Biochemist: A lone phenylalanine sits among the isoleucines, valines and charged residues of this site on bacterial small ribosomal subunit protein uS5.

The target's sequence is: MTGKNQRKSKDSGQERGPRREEKEYDQQIIDIARVTRVMAGGKRMRFRACVVVGNRQGKIGTAMAKGADVTLAVNKAVTKAKNNIMTVPIVNETIPHRVDIKYGAAKILIKPAPKGTGIIAGGAVRVILDLAGVSNAVAKILGTNNKINNVKATFEALRRLKRAEGKKQENIKT

The starting 78-residue minibinder is: QKISPKKLYRLLIRLFNFYLFGGKDIYKSLYKKDEDFNEGYDLLKKEYDEKLKEGISPEDFLNKMFKEYFEKFGKEDE

Computed backbone of the complex, before any changes:
């Protein structure tokens, strides 16, 4: 007798499987750093993780957390990021308009691109755009190469995106 | 051949993302043209796969790898 096999169902078609409980967020670690604490008993190594989460359907979040090991720091950061979600307006598989942002020493440019361009972006910016579900965009890192600052700058740039208002309503009313 | 500490860090990030988050490797296209990096990744992944066969948990192995990396190559970051 074996009660250990937990197969959800025999996959035999388009039937509805088990209830889908929650949004599926993909996650990516952007940076891991060591933080050392000096205590009475000696040095204790701690870690800081920066992560980005996203559903590839316009929802994205980021956070940092610390932990006694990398896995703990990452899991805490993922939980925090899922509690700090923003919506990215996506129009025609791209963003609605160009944004230039300066956030401390970080300078980021993100602009829309036509279908088929893909994501032309470096470093953390590419990861963020991919997790947000932006299929076509061009971005440039114009300032510091600091990953944490570039994540913060990218999120600030995405917060400034505005959907073209009234276009659908205008067509209907005219 | 020789993998710089900076490249090793990036290999560990890629490996960690691959094994903890379900195998989506968005870094593959990012490093497509860096043959030394991709060869280093394949070697590290092979070593990791052997540890899995020995029953070592992914979390324990990856935590150990990062700890050893920072002990050997890390700067004090206070």
């Amino acid at each position: 007798m074996t009660g250990k096999n937990q197969r959800k169902s025999k996959d035999s078609g388009q039937e509805r499987g088990p209830r889908r409980e929650e949004k599926e967020y993909d996650q990516q670690i952007i940076d891991i750093a060591r933080v050392t604490r000096v205590m009475a008993g000696g040095k204790r190594m701690r870690f800081r993780a920066c992560v980005v989460v996203g559903n590839r359907q316009g929802k994205i979040g980021t956070a940092m957390a610390k932990g006694a090991d990398v896995t703990l720091a990452v899991n805490k950061a993922v939980t925090k990021a899922k509690n700090n979600i923003m919506t990215v307006p996506i129009v025609n598989e791209t963003i609605p308009h160009r944004v230039d942002i300066k956030y401390g020493a970080a300078k980021i440019l993100i602009k829309p691109a036509p279908k088929g361009t893909g994501i032309i972006a470096g470093g953390a910016v590419r990861v963020i755009l991919d997790l947000a579900g932006v299929s076509n965009a061009v971005a440039k890192i114009l300032g510091t190469n600091n990953k944490i600052n570039n994540v913060k700058a990218t999120f600030e740039a995405l917060r400034r995106l505005k959907r073209a208002e009234g276009k659908k309503q205008e067509n209907i009313k005219t | 051949q020789k993998i710089s500490p900076k490249k090793l860090y990036r290999l560990l990030i890629r490996l960690f993302n691959f094994y903890l988050f379900g195998g989506k490797d968005i870094y593959k296209s990012l490093y497509k043209k860096d043959e030394d990096f991709n060869e280093g990744y394949d070697l590290l992944k092979k070593e990791y796969d052997e540890k899995l066969k020995e029953g070592i948990s992914p979390e324990d192995f990856l935590n150990k790898m990062f700890k050893e990396y920072f002990e050997k190559f890390g700067k004090e970051d206070e």

Structural biologist: Every structure and binding outcome here is computed, not measured. Each trial is compared with the template, the best design up to that point.

Biochemist: Binder F16, in helix 1, rests against target I29, V70 and T71. What's the verdict on F16H?

Structural biologist: Neutral: predicted binding is about the same, so the template stays. Histidine keeps only I29, suggesting that the other contacts are dispensable here.

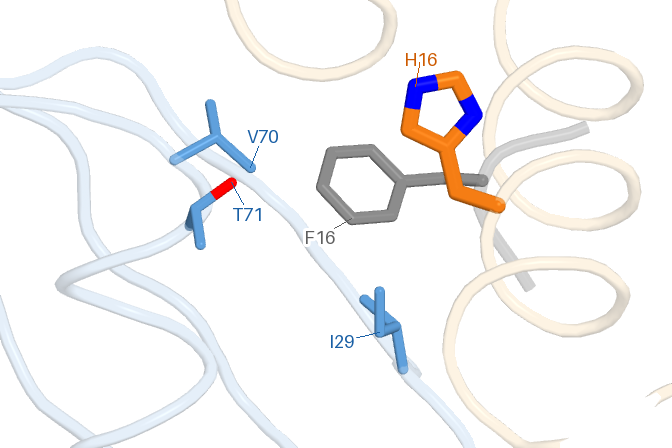
F16H beside target I29, V70 and T71, with the old side chain gray, the new one orange and target residues blue. Dashes in these pictures mark polar contacts in a single prediction; some don't hold up in repeat predictions, and the text doesn't count them.

Biochemist: Binder K75, in a loop, grazes target R34. If I introduce K75Q, does binding go down?

Structural biologist: No, it holds steady in the prediction, and K75 stays. Glutamine also grazes R34, so the charge probably matters little.

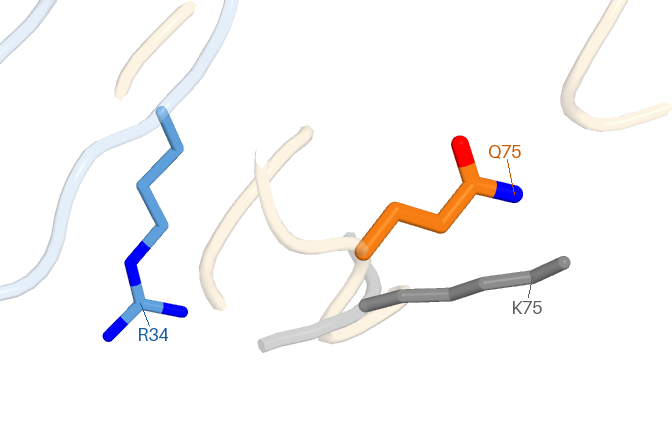
K75Q beside target R34.

Biochemist: Binder F21 contacts target Q27, Q28, I29 and V74, while binder Y27 touches target V127 and hydrogen-bonds to the I29 backbone. Does F21Y/Y27F raise, lower or preserve binding?

Structural biologist: It raises predicted binding and becomes the template. The binder shifts, with Y21 against target D26 and Q28, F27 brushing Q28, and F16 reaching I32. The new seating may explain the gain, but neither replacement can be credited alone.

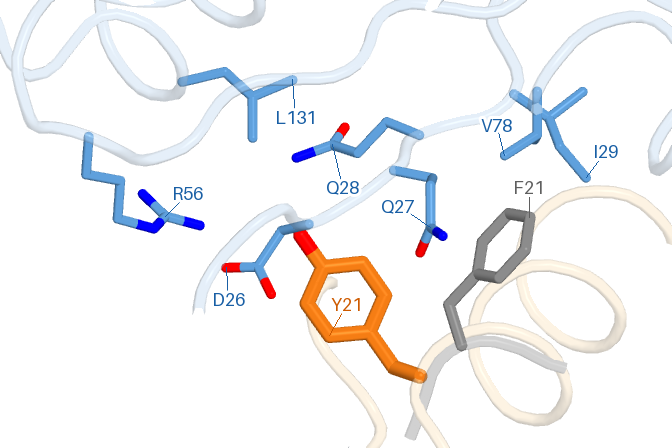
F21Y among target D26, Q27, Q28 and I29.

Biochemist: Binder F16 now touches target I29, I32, V70, T71 and V74, and binder loop residue I26 meets Q28. With F16N/I26S, would binding suffer?

Structural biologist: Yes, predicted binding suffers. The pose moves, N16 retains only target I29, and S26 has no lasting contact. Both side chains are smaller and more polar, so lost hydrophobic packing is a plausible cause.

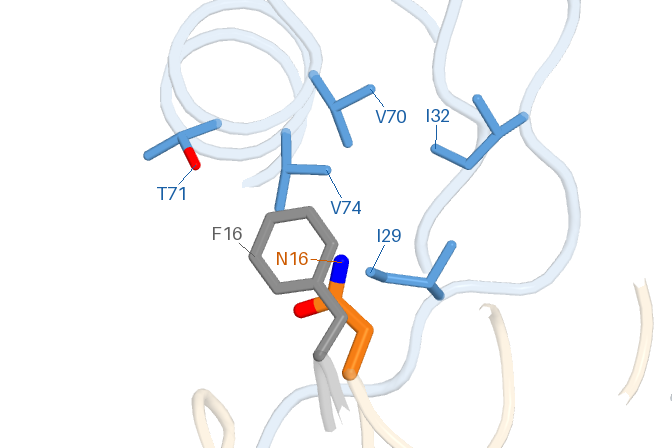
F16N beside target I29, I32, V70, T71 and V74.

Biochemist: Binder N17 hydrogen-bonds to the target's I29 backbone. Binder F70, in helix 4, lies against target I32, A33, R34 and that lone phenylalanine, F47. How would you describe the impact of N17Y/F70K?

Structural biologist: Strongly negative, most likely. The prediction cannot place the binder reliably, so there are no new contacts to read. Lysine may suit that largely nonpolar patch poorly, though the bulky tyrosine could also contribute.

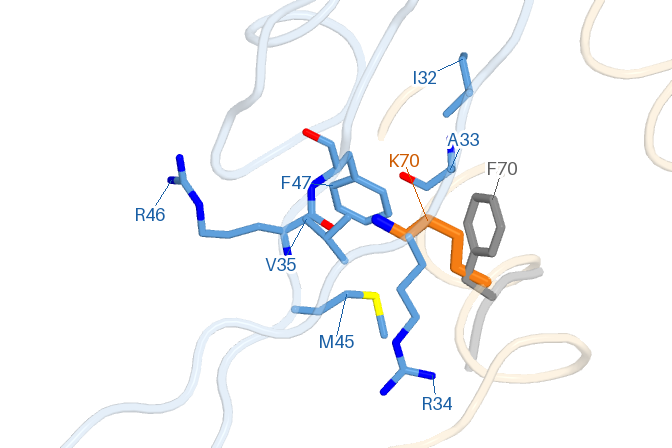
F70K, laid onto the template's pose, near target I32, A33, R34 and F47.

Biochemist: Binder E59, also in helix 4, leans on target T71. Would E59T/F70A, which again removes that ring, bind any differently from the template?

Structural biologist: Yes, far more weakly, as modelled. T59 still meets target T71, but A70 keeps only R34 and F47, and the binder shifts. Alanine probably cannot fill the ring's space, although the pair leaves the cause open.

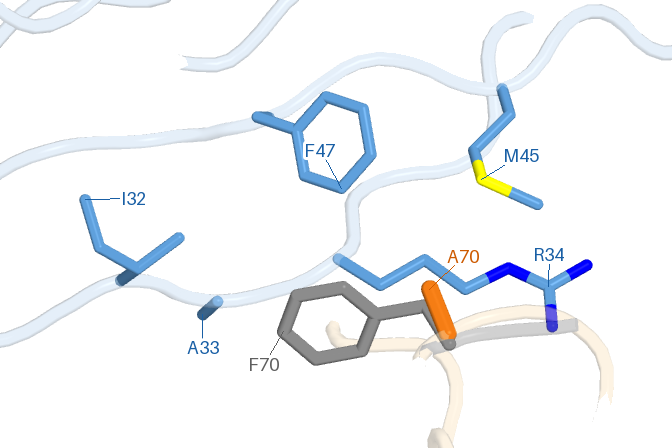
F70A beside target I32, A33, R34 and F47.

Biochemist: Binder F16 spans the patch around target I29 and V70, while binder loop residue G22 has no steady partner. What's the verdict on F16L/G22K?

Structural biologist: Neutral: computed binding is essentially unchanged, and the template stays. In a shifted pose, leucine holds target I29, I32 and V70, while K22 finds no partner. An aliphatic side chain seems adequate at 16.

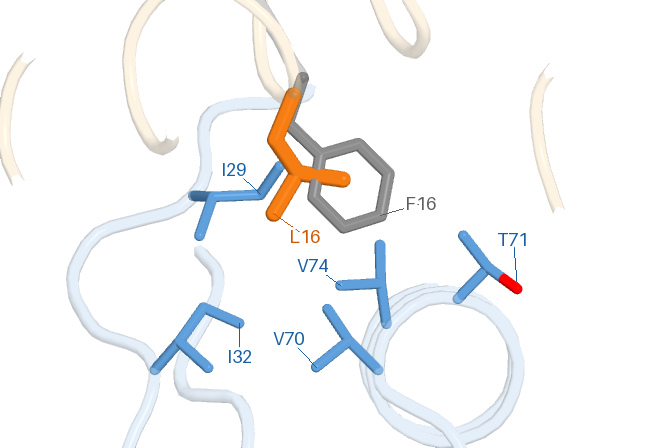
F16L beside target I29, I32, V70, T71 and V74.

Biochemist: In helix 1, binder I13 touches target I32, and binder N17 has its bond to I29. If I introduce I13F/N17V, does binding go down?

Structural biologist: Yes, it is predicted to drop sharply. F13 spreads across target I29 through I32, while V17 only skims Q28 and I29. Binder Y21 and I26 lose packing too, so the larger ring may disturb the fit, but valine's share is unknown.

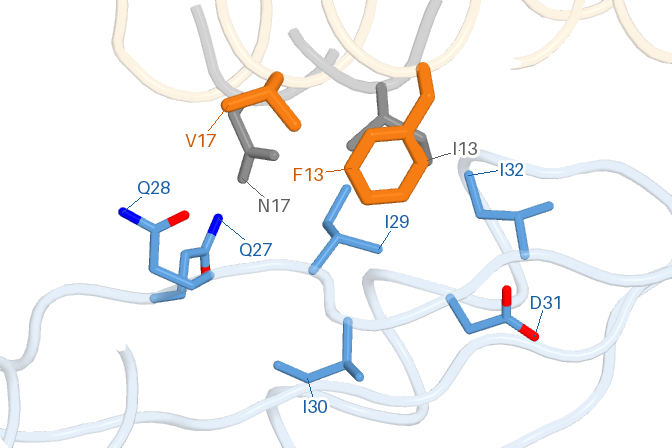
I13F/N17V along target Q27 through I32.

Biochemist: Take that same N17 with binder L62, which has no stable target contact. Does N17T/L62F raise, lower or preserve binding?

Structural biologist: It raises modelled binding, and both replacements enter the template. T17 makes no steady contact, F62 brushes target T71, and binder Y21 gains a hydrogen bond to the target's Q27 backbone. That bond may help, but the replaced residues' own contacts explain little.

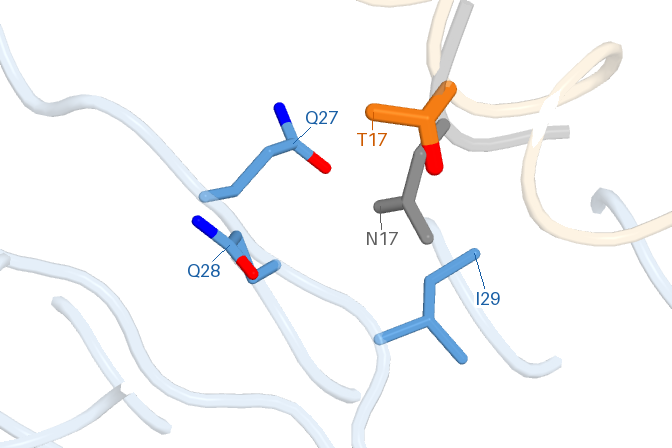
N17T beside target Q27, Q28 and I29.

Biochemist: Binder E59 still rests on target T71, and binder K75 grazes R34. With E59N/K75R, would binding suffer?

Structural biologist: Yes, it is expected to. R75 still only grazes R34. N59 hydrogen-bonds to target T71, but binder N63 loses its hydrogen bonds and packing there, so the asparagines may compete for one partner.

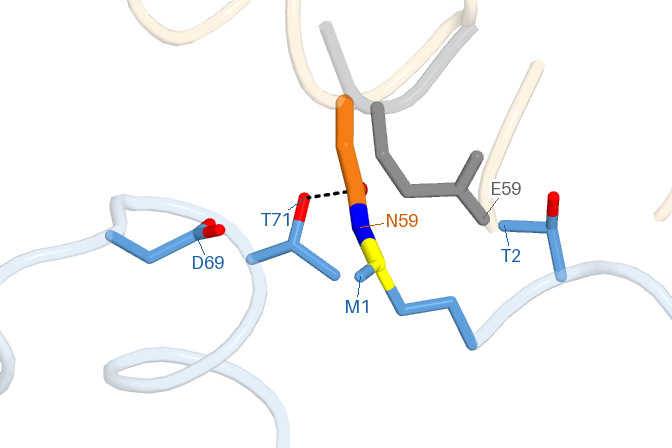
E59N near target D69 and T71.

Biochemist: Binder K67, in helix 4, lies against target F47, and binder D77, in the tail, forms a salt bridge with target R48. What is the impact of K67I/D77W?

Structural biologist: Negative, by the prediction. I67 touches target M45 and F47, W77 has no settled contact, and the pose shifts, taking binder N63 off T71. Losing the salt bridge and those hydrogen bonds probably outweighs the added packing.

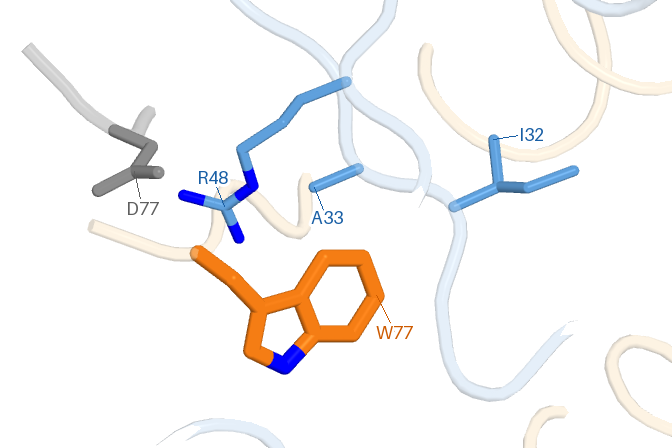
D77W near target I32, A33 and R48, with the old binder laid onto the new pose.

Biochemist: Would K67F alone, replacing that lysine against target F47, bind any differently?

Structural biologist: Yes, predicted binding is much weaker. The ring meets target M45 instead of F47, and binder N63 loses packing on T71. A flexible lysine may fit better, though these contacts hardly explain so large a loss.

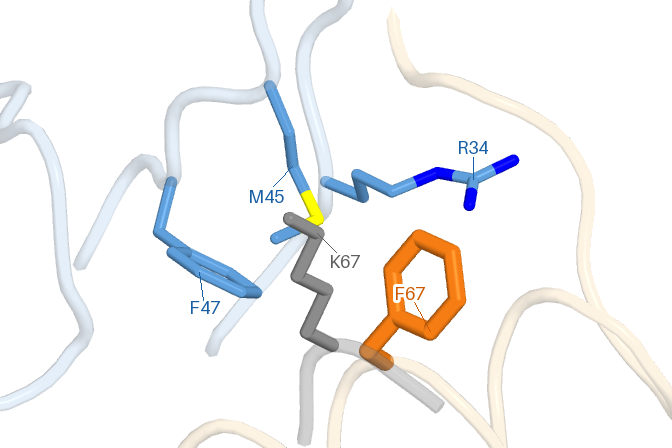
K67F beside target R34, M45 and F47.

Biochemist: Binder L20, in helix 1, sits on target I29, and the binder's terminal E78 skims V35. What's the verdict on L20N/E78D?

Structural biologist: Unfavourable, with far weaker predicted binding. N20 meets target Q27 instead, D78 has no steady partner, and binder Y21 trades its Q27 backbone bond for one to target R56. Losing leucine's hydrophobic cover on I29 is a likely, though not isolated, cause.

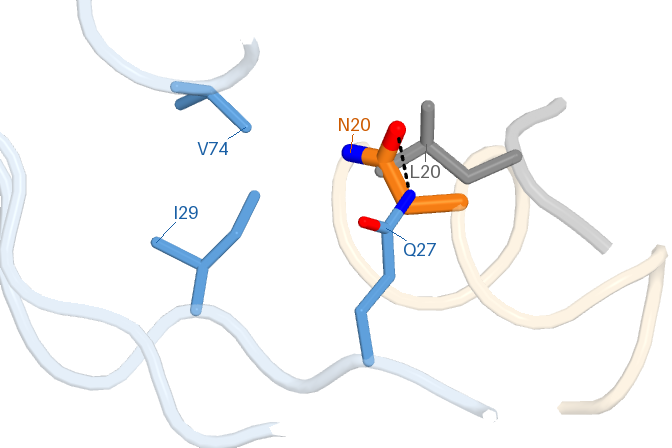
L20N beside target Q27, I29 and V74.

Biochemist: Binder F70 covers the target's F47 patch, and its neighbour E71 touches target M45. If I introduce F70V/E71V, does binding go down?

Structural biologist: Yes, computed binding falls steeply, and no trustworthy pose emerges. Valine is short and favours helices less, so both reach and helix stability may suffer.

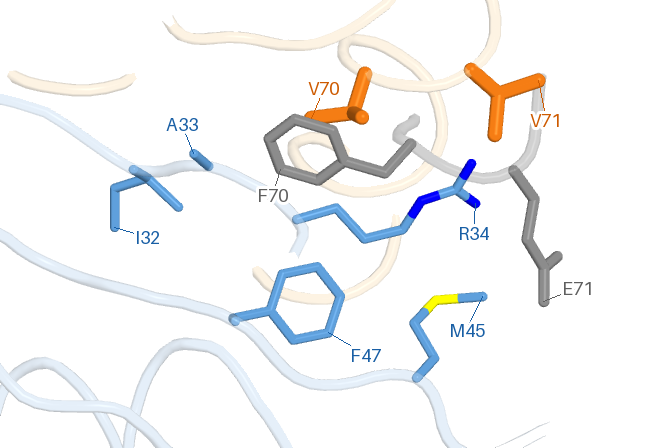
F70V/E71V near target I32, R34, M45 and F47.

Biochemist: Binder I26 contacts target Q28, and binder K75 only brushes R34. Does I26S/K75W raise, lower or preserve binding?

Structural biologist: It lowers predicted binding greatly. W75 lies against target R34 and M45, with a backbone hydrogen bond to R34, but S26 merely skims D26 and R56, and binder Y21 loses its Q27 bond. Both trials containing I26S lose ground, which points to the serine without proving it responsible.

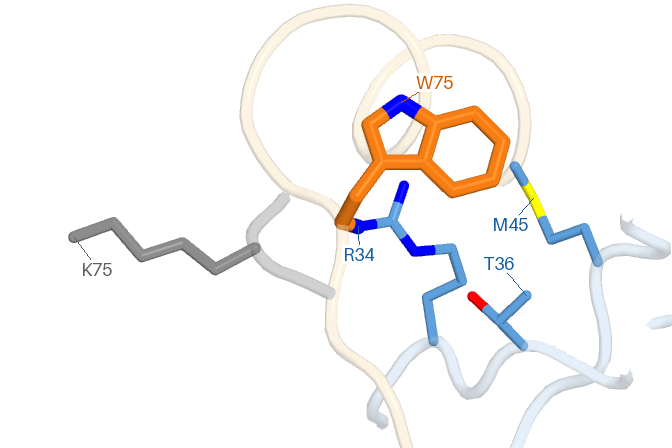
K75W beside target R34, T36 and M45.

Biochemist: Binder Y21 touches target D26 and hydrogen-bonds to the Q27 backbone. Would Y21N bind any differently from the template?

Structural biologist: Yes, more strongly in the prediction, so it is carried forward. N21 keeps the backbone bond and nestles against Q27. Binder T17 now reaches target Q28, binder L20 reaches V74, and binder K24 forms a salt bridge with D26. The smaller side chain probably lets its neighbours settle closer.

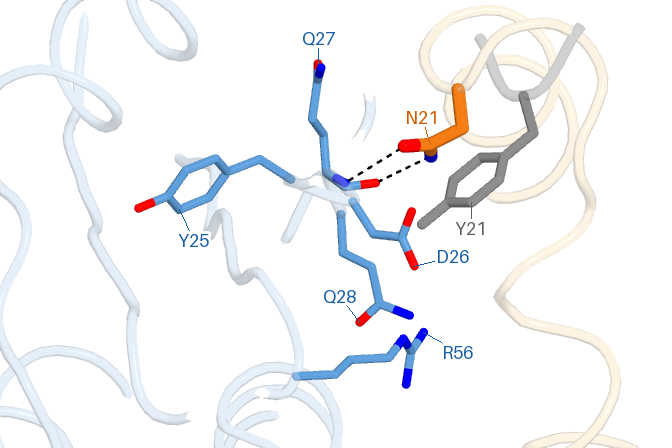
Y21N among target Y25, D26, Q27, Q28 and R56.

Biochemist: Which design is best overall?

Structural biologist: The one carrying N17T/F21N/Y27F/L62F relative to the start. It is predicted to bind far better, with a confidently modelled interface.

Its sequence is: QKISPKKLYRLLIRLFTFYLNGGKDIFKSLYKKDEDFNEGYDLLKKEYDEKLKEGISPEDFFNKMFKEYFEKFGKEDE

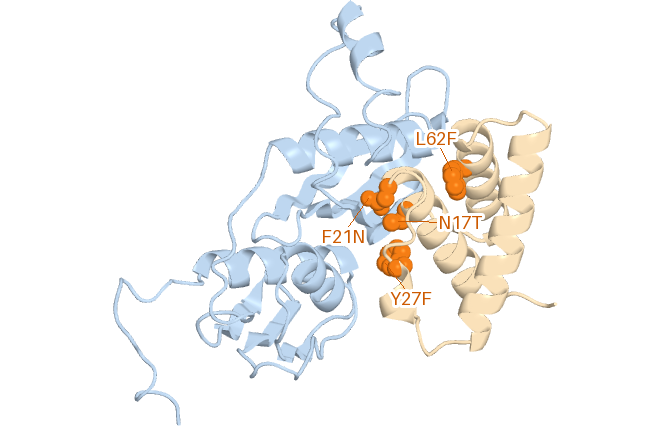
The final complex, with the target pale blue, the binder pale orange and side chains that differ from the start as orange spheres.

Biochemist: So what does this target want from a binder?

Structural biologist: The predictions favour a hydrophobic centre, with binder I13, F16, L20, F66 and F70 covering target I29, I32, F47, V70 and V74. Position 16 tolerates histidine or leucine, whereas 70 seems to need its large ring, although it is never replaced alone.

Around that centre, they favour hydrogen bonds from binder Y9 to target D31, N63 to T71 and a compact N21 to the Q27 backbone, plus salt bridges from binder K24, E76 and D77 to target D26, R34 and R48, respectively. They argue against phenylalanine at 67 and, less certainly, against small polar residues at 20 and 26 or added bulk at 13 and 77.